The target is deoxypyrimidine-specific 5' nucleotidase type C protein (NT5C) from Comamonas.

Target sequence: MTSSKYGPNKLAEQCSRVIFLDFDGVLHPPRAIAGARPPLEPHEIRAGWPGTFQHLGILADLLQKHSNIAVVVSSSWRIFLNDAQLGELLAPIARWYGGSIGNPQIGRDVAIRAWLELNAITDYVVLDDKPKFFPGPPGSWPTLILCESETGISDISVQQKLRDWMNLHTDSMSTATEGELRLLGQEPQRAEPV

Starting nanobody, numbered sequentially along the chain: QLQLVESGGGLVQAGGSLRLSCTASGRGLLMGWFRQGPGKEREFVALIVVSRDKTYYADSVKGRFTISRDNAKNTLYLQMNSLKSEDTAVYYCAADTTREGLSKDFRYWGKGTRVTVSS

Predicted structure:
């Protein structure tokens, strides 16, 4: 069982835009997983908590026309699930699956920032329901799309913010070579000459 | 196999300073400091992304601790200022040499150096 044609690391290298994806309070309300005690395998989750990922189809629909976006898991579920298991659970978006962020002991905010640095990504959004994971002065997390836990991505305003970000570069990306942007890892006009 | 050896721990009075060192047998992509206080789980202290010299800190140490490294010596430092009793812990150096290790625990760990902050 394979989760992606290209594999997580290769997909992230080919994409210039990233969604950091939380699960609880984003893809399902917290009660959908109530009483679950990790570690759990995908089949146990499906059997015992069938409401998990009830909003995943919404994300899959939003992604359909976008080939330059990778989805990178930031959920604490990465603590007990490996890459293949996460890919299995995320089958509807497997084409965009780009792996998971780093060591859970270093905090979600630091893990995301380290991931961005190592992969030279500057164009991203974060889908999460817990503002406490994203500390700092105002403006520290300008691309955080904060979900209400009970509605997650089913909230129309969340979907619109995500759609606006997804469409922001559509015309620009069609005129610029995707290979040049990917090799540079960011927009080319400001970072290099100085 | 990357080897990490910490040094510089000791007894220090509250308000004092201490510098920890971690000598590495080779170069990592990610290097950091963690600590484990009495009766507590191990917690993150500081991280450096080696290729970009970008540093990150736990909120509890921001403004007081500085992570840095000496490329020529493969040595990671933690400068600890304005020490508090709650900084008492065994401090561990950790490193990872591949990007695929980002989703897991750090692969390489030192044995730790003890820091005790009195009164």

All structures and changes in binding described here are a computer model's predictions, not measurements.

The first step is Glu100→Lys in the binder, where the glutamate has no steady contact with the target. The modelled interface improves, and this variant becomes the reference, the design on which further substitutions are made and judged. Lys100 hydrogen-bonds to the backbone of target Glu13 and rests against target Asn119, while binder Lys104 gains contact with target Asn82. A positive side chain probably suits the neighbourhood of Glu13 better than a negative one.

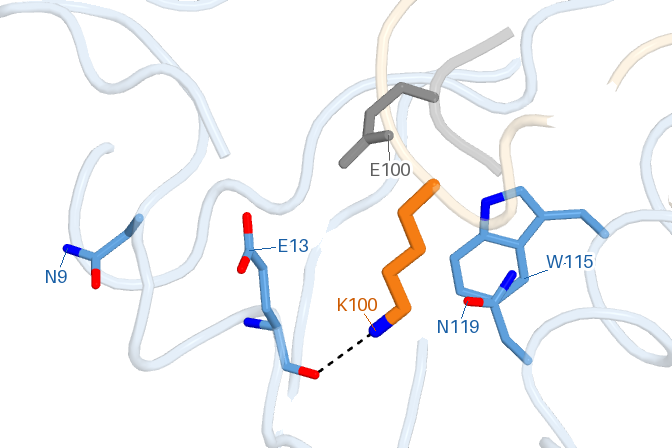
Glu100→Lys near target Glu13 and Asn119, with the old side chain gray, the new one orange and target residues blue. Here and below, any dashes link polar atoms that lie close in one sampled model; the text follows the consensus of the predictions, so the two can differ.

Next, Arg99→Ile replaces a binder arginine that hydrogen-bonds to the backbone of target Leu118. The variant is inferior by the score and is set aside. Ile99 finds no steady partner, although binder Lys54 gains a salt bridge to target Glu117. The likely cost is the hydrogen bond, which a short hydrocarbon side chain cannot supply.

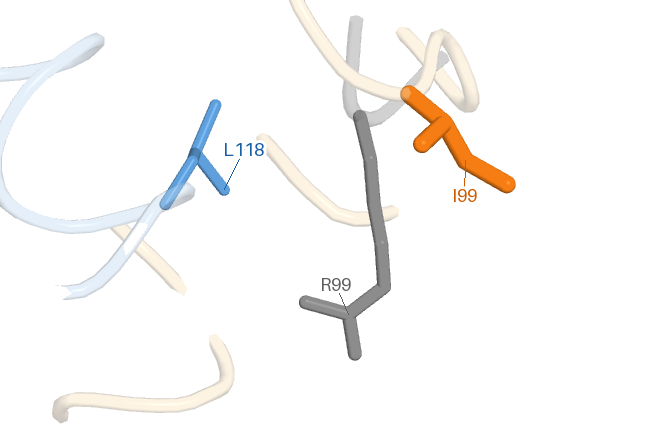
Arg99→Ile beside target Leu118.

Tyr56→Trp enlarges a binder ring that lies against Val110 and Arg113 on a target helix. The substitution is predicted to be tolerated, with no clear gain, so the reference keeps tyrosine. Trp56 holds those contacts and extends to target Ala114 and Glu117, and binder Leu47 settles against target Ile106. Touching more of the target does not automatically make a better design.

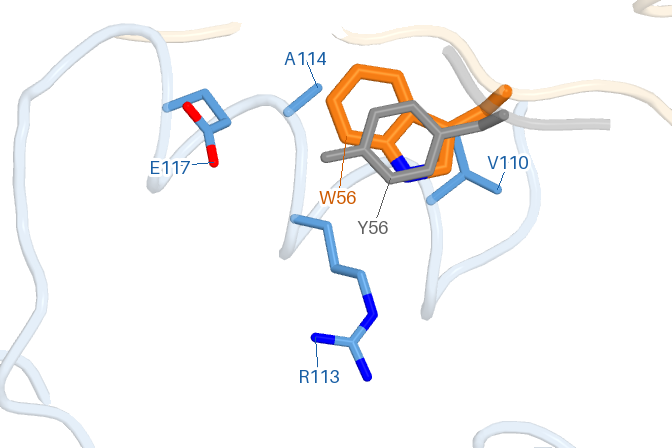
Tyr56→Trp with target Val110, Arg113, Ala114 and Glu117.

The fourth step pairs Leu47→Tyr with Leu102→Lys. Binder Leu47 grazes target Ile106, Val110 and Ala114, while binder Leu102 lies against target Asp83. The pair is predicted to be severely damaging and is dropped. The variant cannot be placed on the target with confidence, so there are no new contacts to read. Tyrosine may crowd a hydrophobic patch, or lysine may be costly to bury, but the two effects cannot be separated.

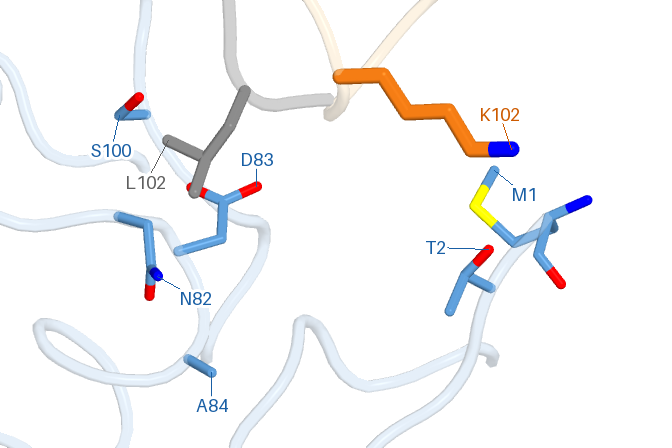
Leu102→Lys near target Asn82, Asp83 and Ser100, with the variant laid onto the earlier design's pose.

Val49→Lys and Tyr56→Ile also come together. Both binder positions face the same target helix, Val49 touching its Ala114, Glu117 and Leu118, and Tyr56 its Val110 and Arg113. This variant is expected to be a far weaker binder, and the reference stands. Again no reliable pose emerges. A long, charged side chain in the valine's largely nonpolar site could be responsible, as could the loss of the broad aromatic ring.

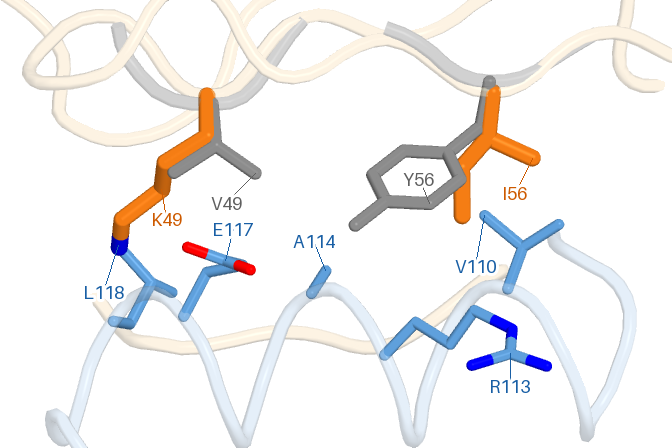
Val49→Lys and Tyr56→Ile overlaid on the earlier design's pose, with target Val110, Arg113, Ala114, Glu117 and Leu118.

The next step makes Lys100→Asn and Lys104→Asn in the binder. Lys100 contacts target Glu13 and Asn119, while Lys104 hydrogen-bonds to the backbones of target Arg78 and Leu81 and leans on Arg78 and Asn82. The modelled interface deteriorates, so both lysines stay. Asn100 still hydrogen-bonds to Glu13, but Asn104 only brushes target Leu81, Asn103 and Pro104, and binder Arg52 loses its salt bridge to target Glu117. Lost reach or lost charge, at either position, may explain the result.

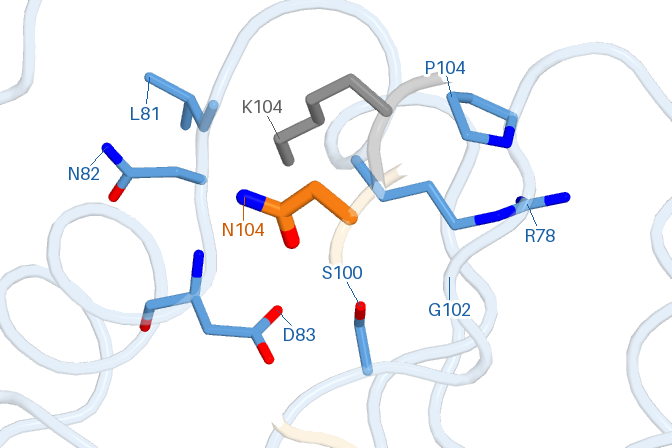
Lys104→Asn among target Arg78, Leu81, Asn82 and Pro104.

Phe106→Leu alters a binder residue that is only in light contact with target Asn103 and Ile106. By the score, leucine is inferior, and phenylalanine is retained. Leu106 keeps a faint contact with Asn103, and binder Arg52 picks up target Ala120. These small differences do not explain the outcome.

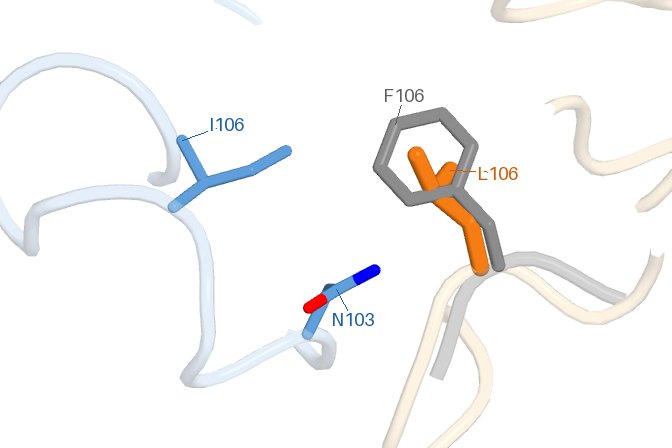
Phe106→Leu next to target Asn103 and Ile106.

Binder Asp105 hydrogen-bonds to target Gln105, and the eighth step changes it with Asp105→Ser. The modelled interface neither improves nor deteriorates appreciably, leaving the reference as it is. Ser105 merely skims target Asn103 and Gln105. The original hydrogen bond seems to be worth little, perhaps because water can satisfy the same groups.

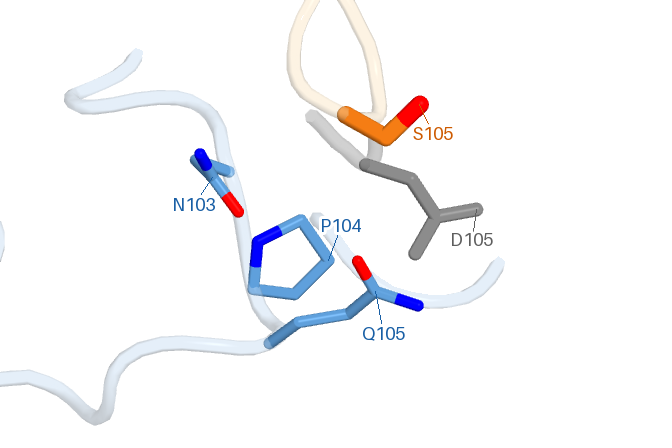
Asp105→Ser with target Asn103, Pro104 and Gln105.

Tyr56→Trp now returns alongside Lys104→Trp. The binder's tyrosine sits on target Val110 and Arg113, and its lysine reaches target Arg78, Leu81 and Asn82. The combination is predicted to be advantageous, and both tryptophans enter the reference.

The binder shifts its pose. Trp56 again adds target Ala114 and Glu117. Trp104 occupies a different site from the lysine, nestling against target Ile106, Ala114, Trp115 and Leu118. It also hydrogen-bonds to the backbone of target Ile101, and its own backbone pairs with that of target Asn103. Binder Lys100 loses its hydrogen bond to target Glu13. Since Tyr56→Trp alone made little difference, burying the ring of Trp104 in a hydrophobic patch is the likelier source of the gain, though the two substitutions may cooperate.

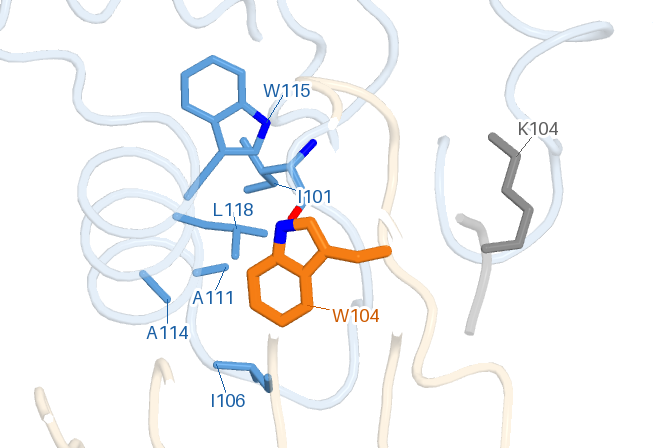
Lys104→Trp with target Ile101, Ile106, Ala114, Trp115 and Leu118, the old binder laid onto the new pose.

The tenth step combines Trp56→Tyr and Lys100→Ser. Binder Trp56 spans target Val110, Arg113, Ala114 and Glu117, whereas binder Lys100 now only grazes target Glu13 and Asn119. The result is expected to be a weaker binder and is not carried forward. Tyr56 covers just Val110 and Arg113, and Ser100 has no lasting contact. The larger ring may matter more in this pose, or the lysine's charge may help at a distance, and this step cannot tell which.

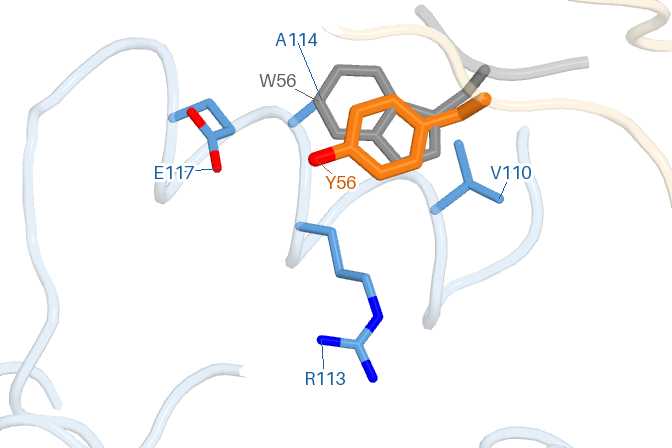
Trp56→Tyr against target Val110, Arg113, Ala114 and Glu117.

Leu30→Ile moves the branch point of a binder side chain that has no steady target contact. This design is superior by the score and becomes the reference. Ile30 meets target Leu118. Elsewhere, binder Arg52 gains a hydrogen bond to the backbone of target Glu117 and contact with Ala120, and binder Arg99 hydrogen-bonds to target Asn119. Branching closer to the backbone may fit Leu118 better and help settle the neighbouring binder loops around the end of the helix.

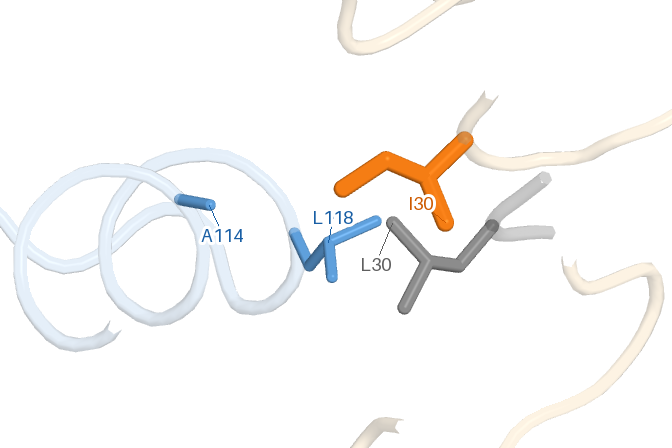
Leu30→Ile near target Ala114 and Leu118.

Trp104→Lys then restores the binder's original residue in place of the ring that contacts target Pro104, Ile106, Ala114, Trp115 and Leu118. The reversal is predicted to be damaging, so tryptophan remains. The pose shifts, and Lys104 returns to target Arg78, Leu81 and Asn82, with a backbone hydrogen bond to target Asn103. Binder Leu47, Lys100 and Phe106 gain contacts, but Arg52 and Arg99 lose those they had just acquired. This substitution isolates position 104, and it supports the idea that tryptophan anchors the binder in the hydrophobic patch.

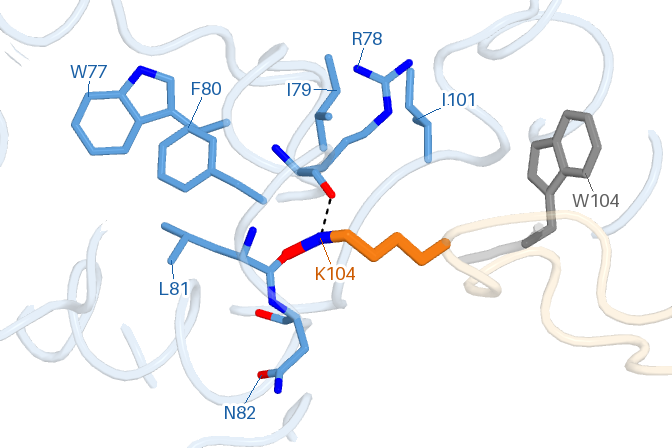
Trp104→Lys with target Arg78, Leu81 and Asn82, the old binder laid onto the new pose.

In the following step, Leu29→Ser accompanies Leu102→Phe. Binder Leu29 lightly touches target Leu118, while binder Leu102 rests on target Gly98 and Trp115 and hydrogen-bonds to the latter through its own backbone. The variant is about level by the score, and the reference keeps both leucines. Ser29 still brushes Leu118, Phe102 lies against target Glu13 instead, and the recently gained contacts of binder Arg52 and Arg99 disappear. Both positions may be permissive, or gains and losses may cancel.

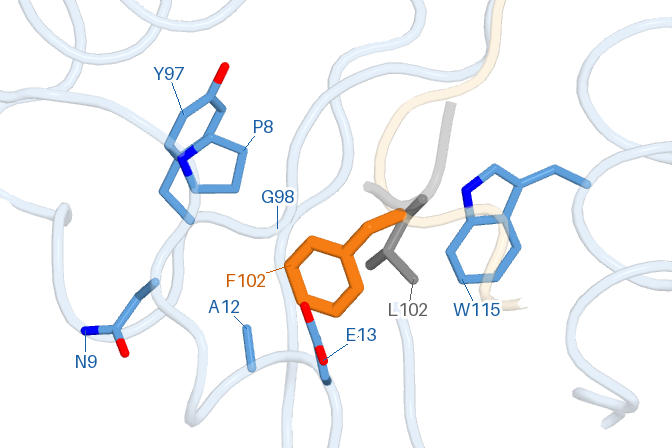
Leu102→Phe among target Glu13, Gly98 and Trp115.

Phe106→Val shrinks a binder residue that, in the current pose, only skims target Pro104. The modelled interface deteriorates, and the substitution is discarded. Val106 contacts target Asn103 and binder Leu47 gains target Ile106, but binder Arg52 loses its hold on the target's Glu117 backbone and Ala120. With both leucine and valine falling short here, the aromatic ring may be supporting the binder's own loop, something its target contacts cannot establish.

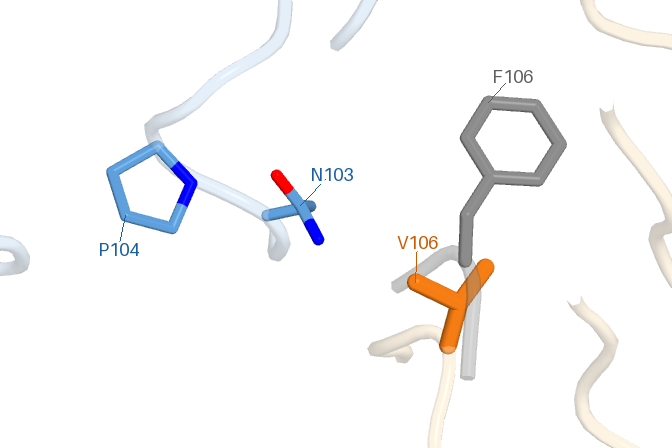
Phe106→Val beside target Asn103 and Pro104.

Leu47→Ser puts a small polar group where the binder's leucine rests on target Val110. A much weaker binder is expected, and Leu47 stays. The prediction yields no trustworthy arrangement of the complex. Leucine plausibly fills a hydrophobic space between the nanobody's framework and the target, which serine would leave open. The earlier result with tyrosine is compatible with a need for this size and character, although that variant also carried Leu102→Lys.

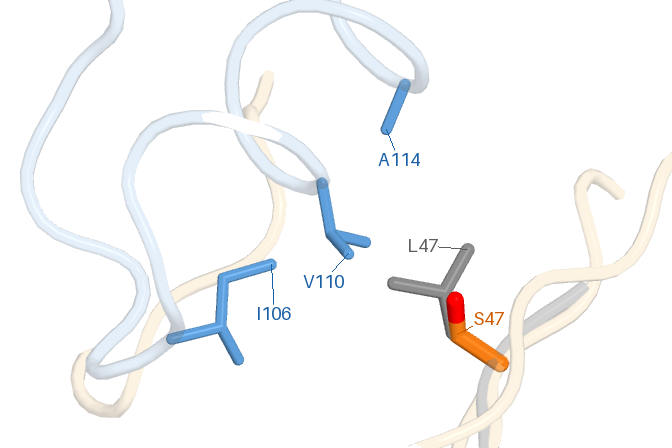
Leu47→Ser overlaid on the earlier design's pose, with target Ile106, Val110 and Ala114.

Another step joins Ser103→Gly to Phe106→Val. Binder Ser103 hydrogen-bonds to target Asp83 and the backbone of target Ser100, and binder Phe106 grazes target Pro104. The pair is inferior by the score and is not adopted. Gly103 makes only glancing contact with target Gly98, Ser100 and Trp115, as Val106 does with target Asn103. Binder Leu47 gains target Ile106 and the backbone of binder Leu102 bonds to target Asn119, while binder Arg52 loses target Ala120. Removing the serine's hydrogen bonds may hurt, but Phe106→Val was already predicted to be damaging alone, so glycine's share is unknown.

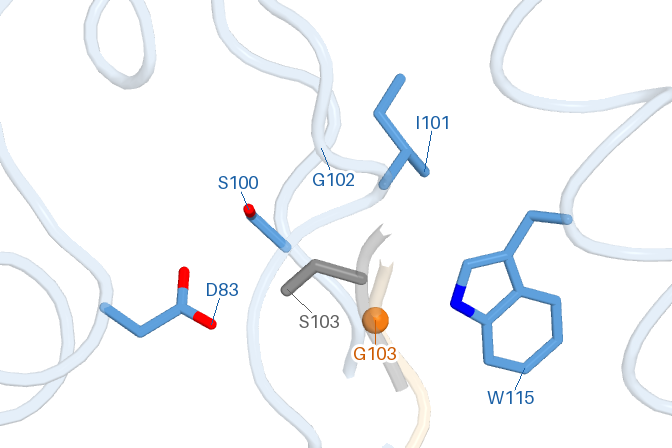
Ser103→Gly with target Asp83, Ser100 and Trp115.

The best design overall carries Leu30→Ile, Tyr56→Trp, Glu100→Lys and Lys104→Trp. It is far superior to the starting nanobody by the score, and its interface is predicted with moderate confidence.

Final sequence: QLQLVESGGGLVQAGGSLRLSCTASGRGLIMGWFRQGPGKEREFVALIVVSRDKTWYADSVKGRFTISRDNAKNTLYLQMNSLKSEDTAVYYCAADTTRKGLSWDFRYWGKGTRVTVSS

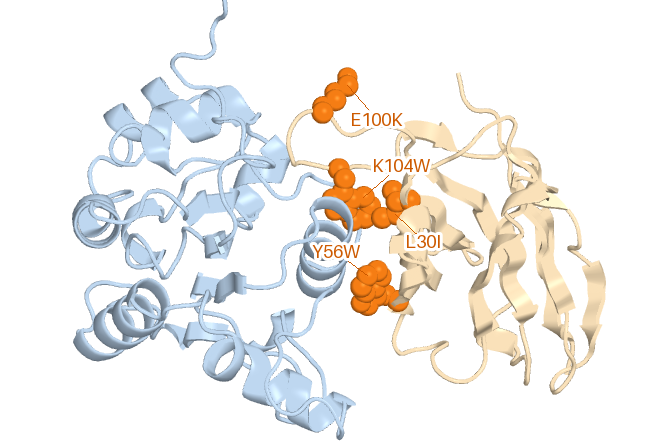
The whole final complex, with the target pale blue, the binder pale orange and the side chains that differ from the start as orange spheres.

Against this target, the predictions favor a binder that covers the nonpolar surface formed by target Ile106 and the helix residues Val110, Ala114, Trp115 and Leu118. On the binder, the clearest preferences are a large aromatic tryptophan at 104, isoleucine at 30 and a medium-sized hydrophobic leucine at 47. Binder Phe34, Phe44, Val49 and an aromatic residue at 56 complete the cover, although the phenylalanines are untested, Val49 changes only in a pair, and tryptophan at 56 has no demonstrated advantage on its own.

Around that core, the predictions favor arginine at binder position 99, where it can hydrogen-bond to the end of the target helix, and lysine over glutamate at 100, near target Glu13. Binder Arg42, Arg52 and Ser103 supply further modelled hydrogen bonds, and Phe106 is preferred despite its slight contact. Serine appears tolerated at binder position 105, at least in the earlier pose, as do Ser29 and Phe102 together. The predictions argue against a small polar residue at 47, isoleucine at 99, a return to lysine at 104 and smaller aliphatic residues at 106. They also weigh heavily against Tyr47 with Lys102 and Lys49 with Ile56, pairs that each put a charge where a nonpolar side chain met the target.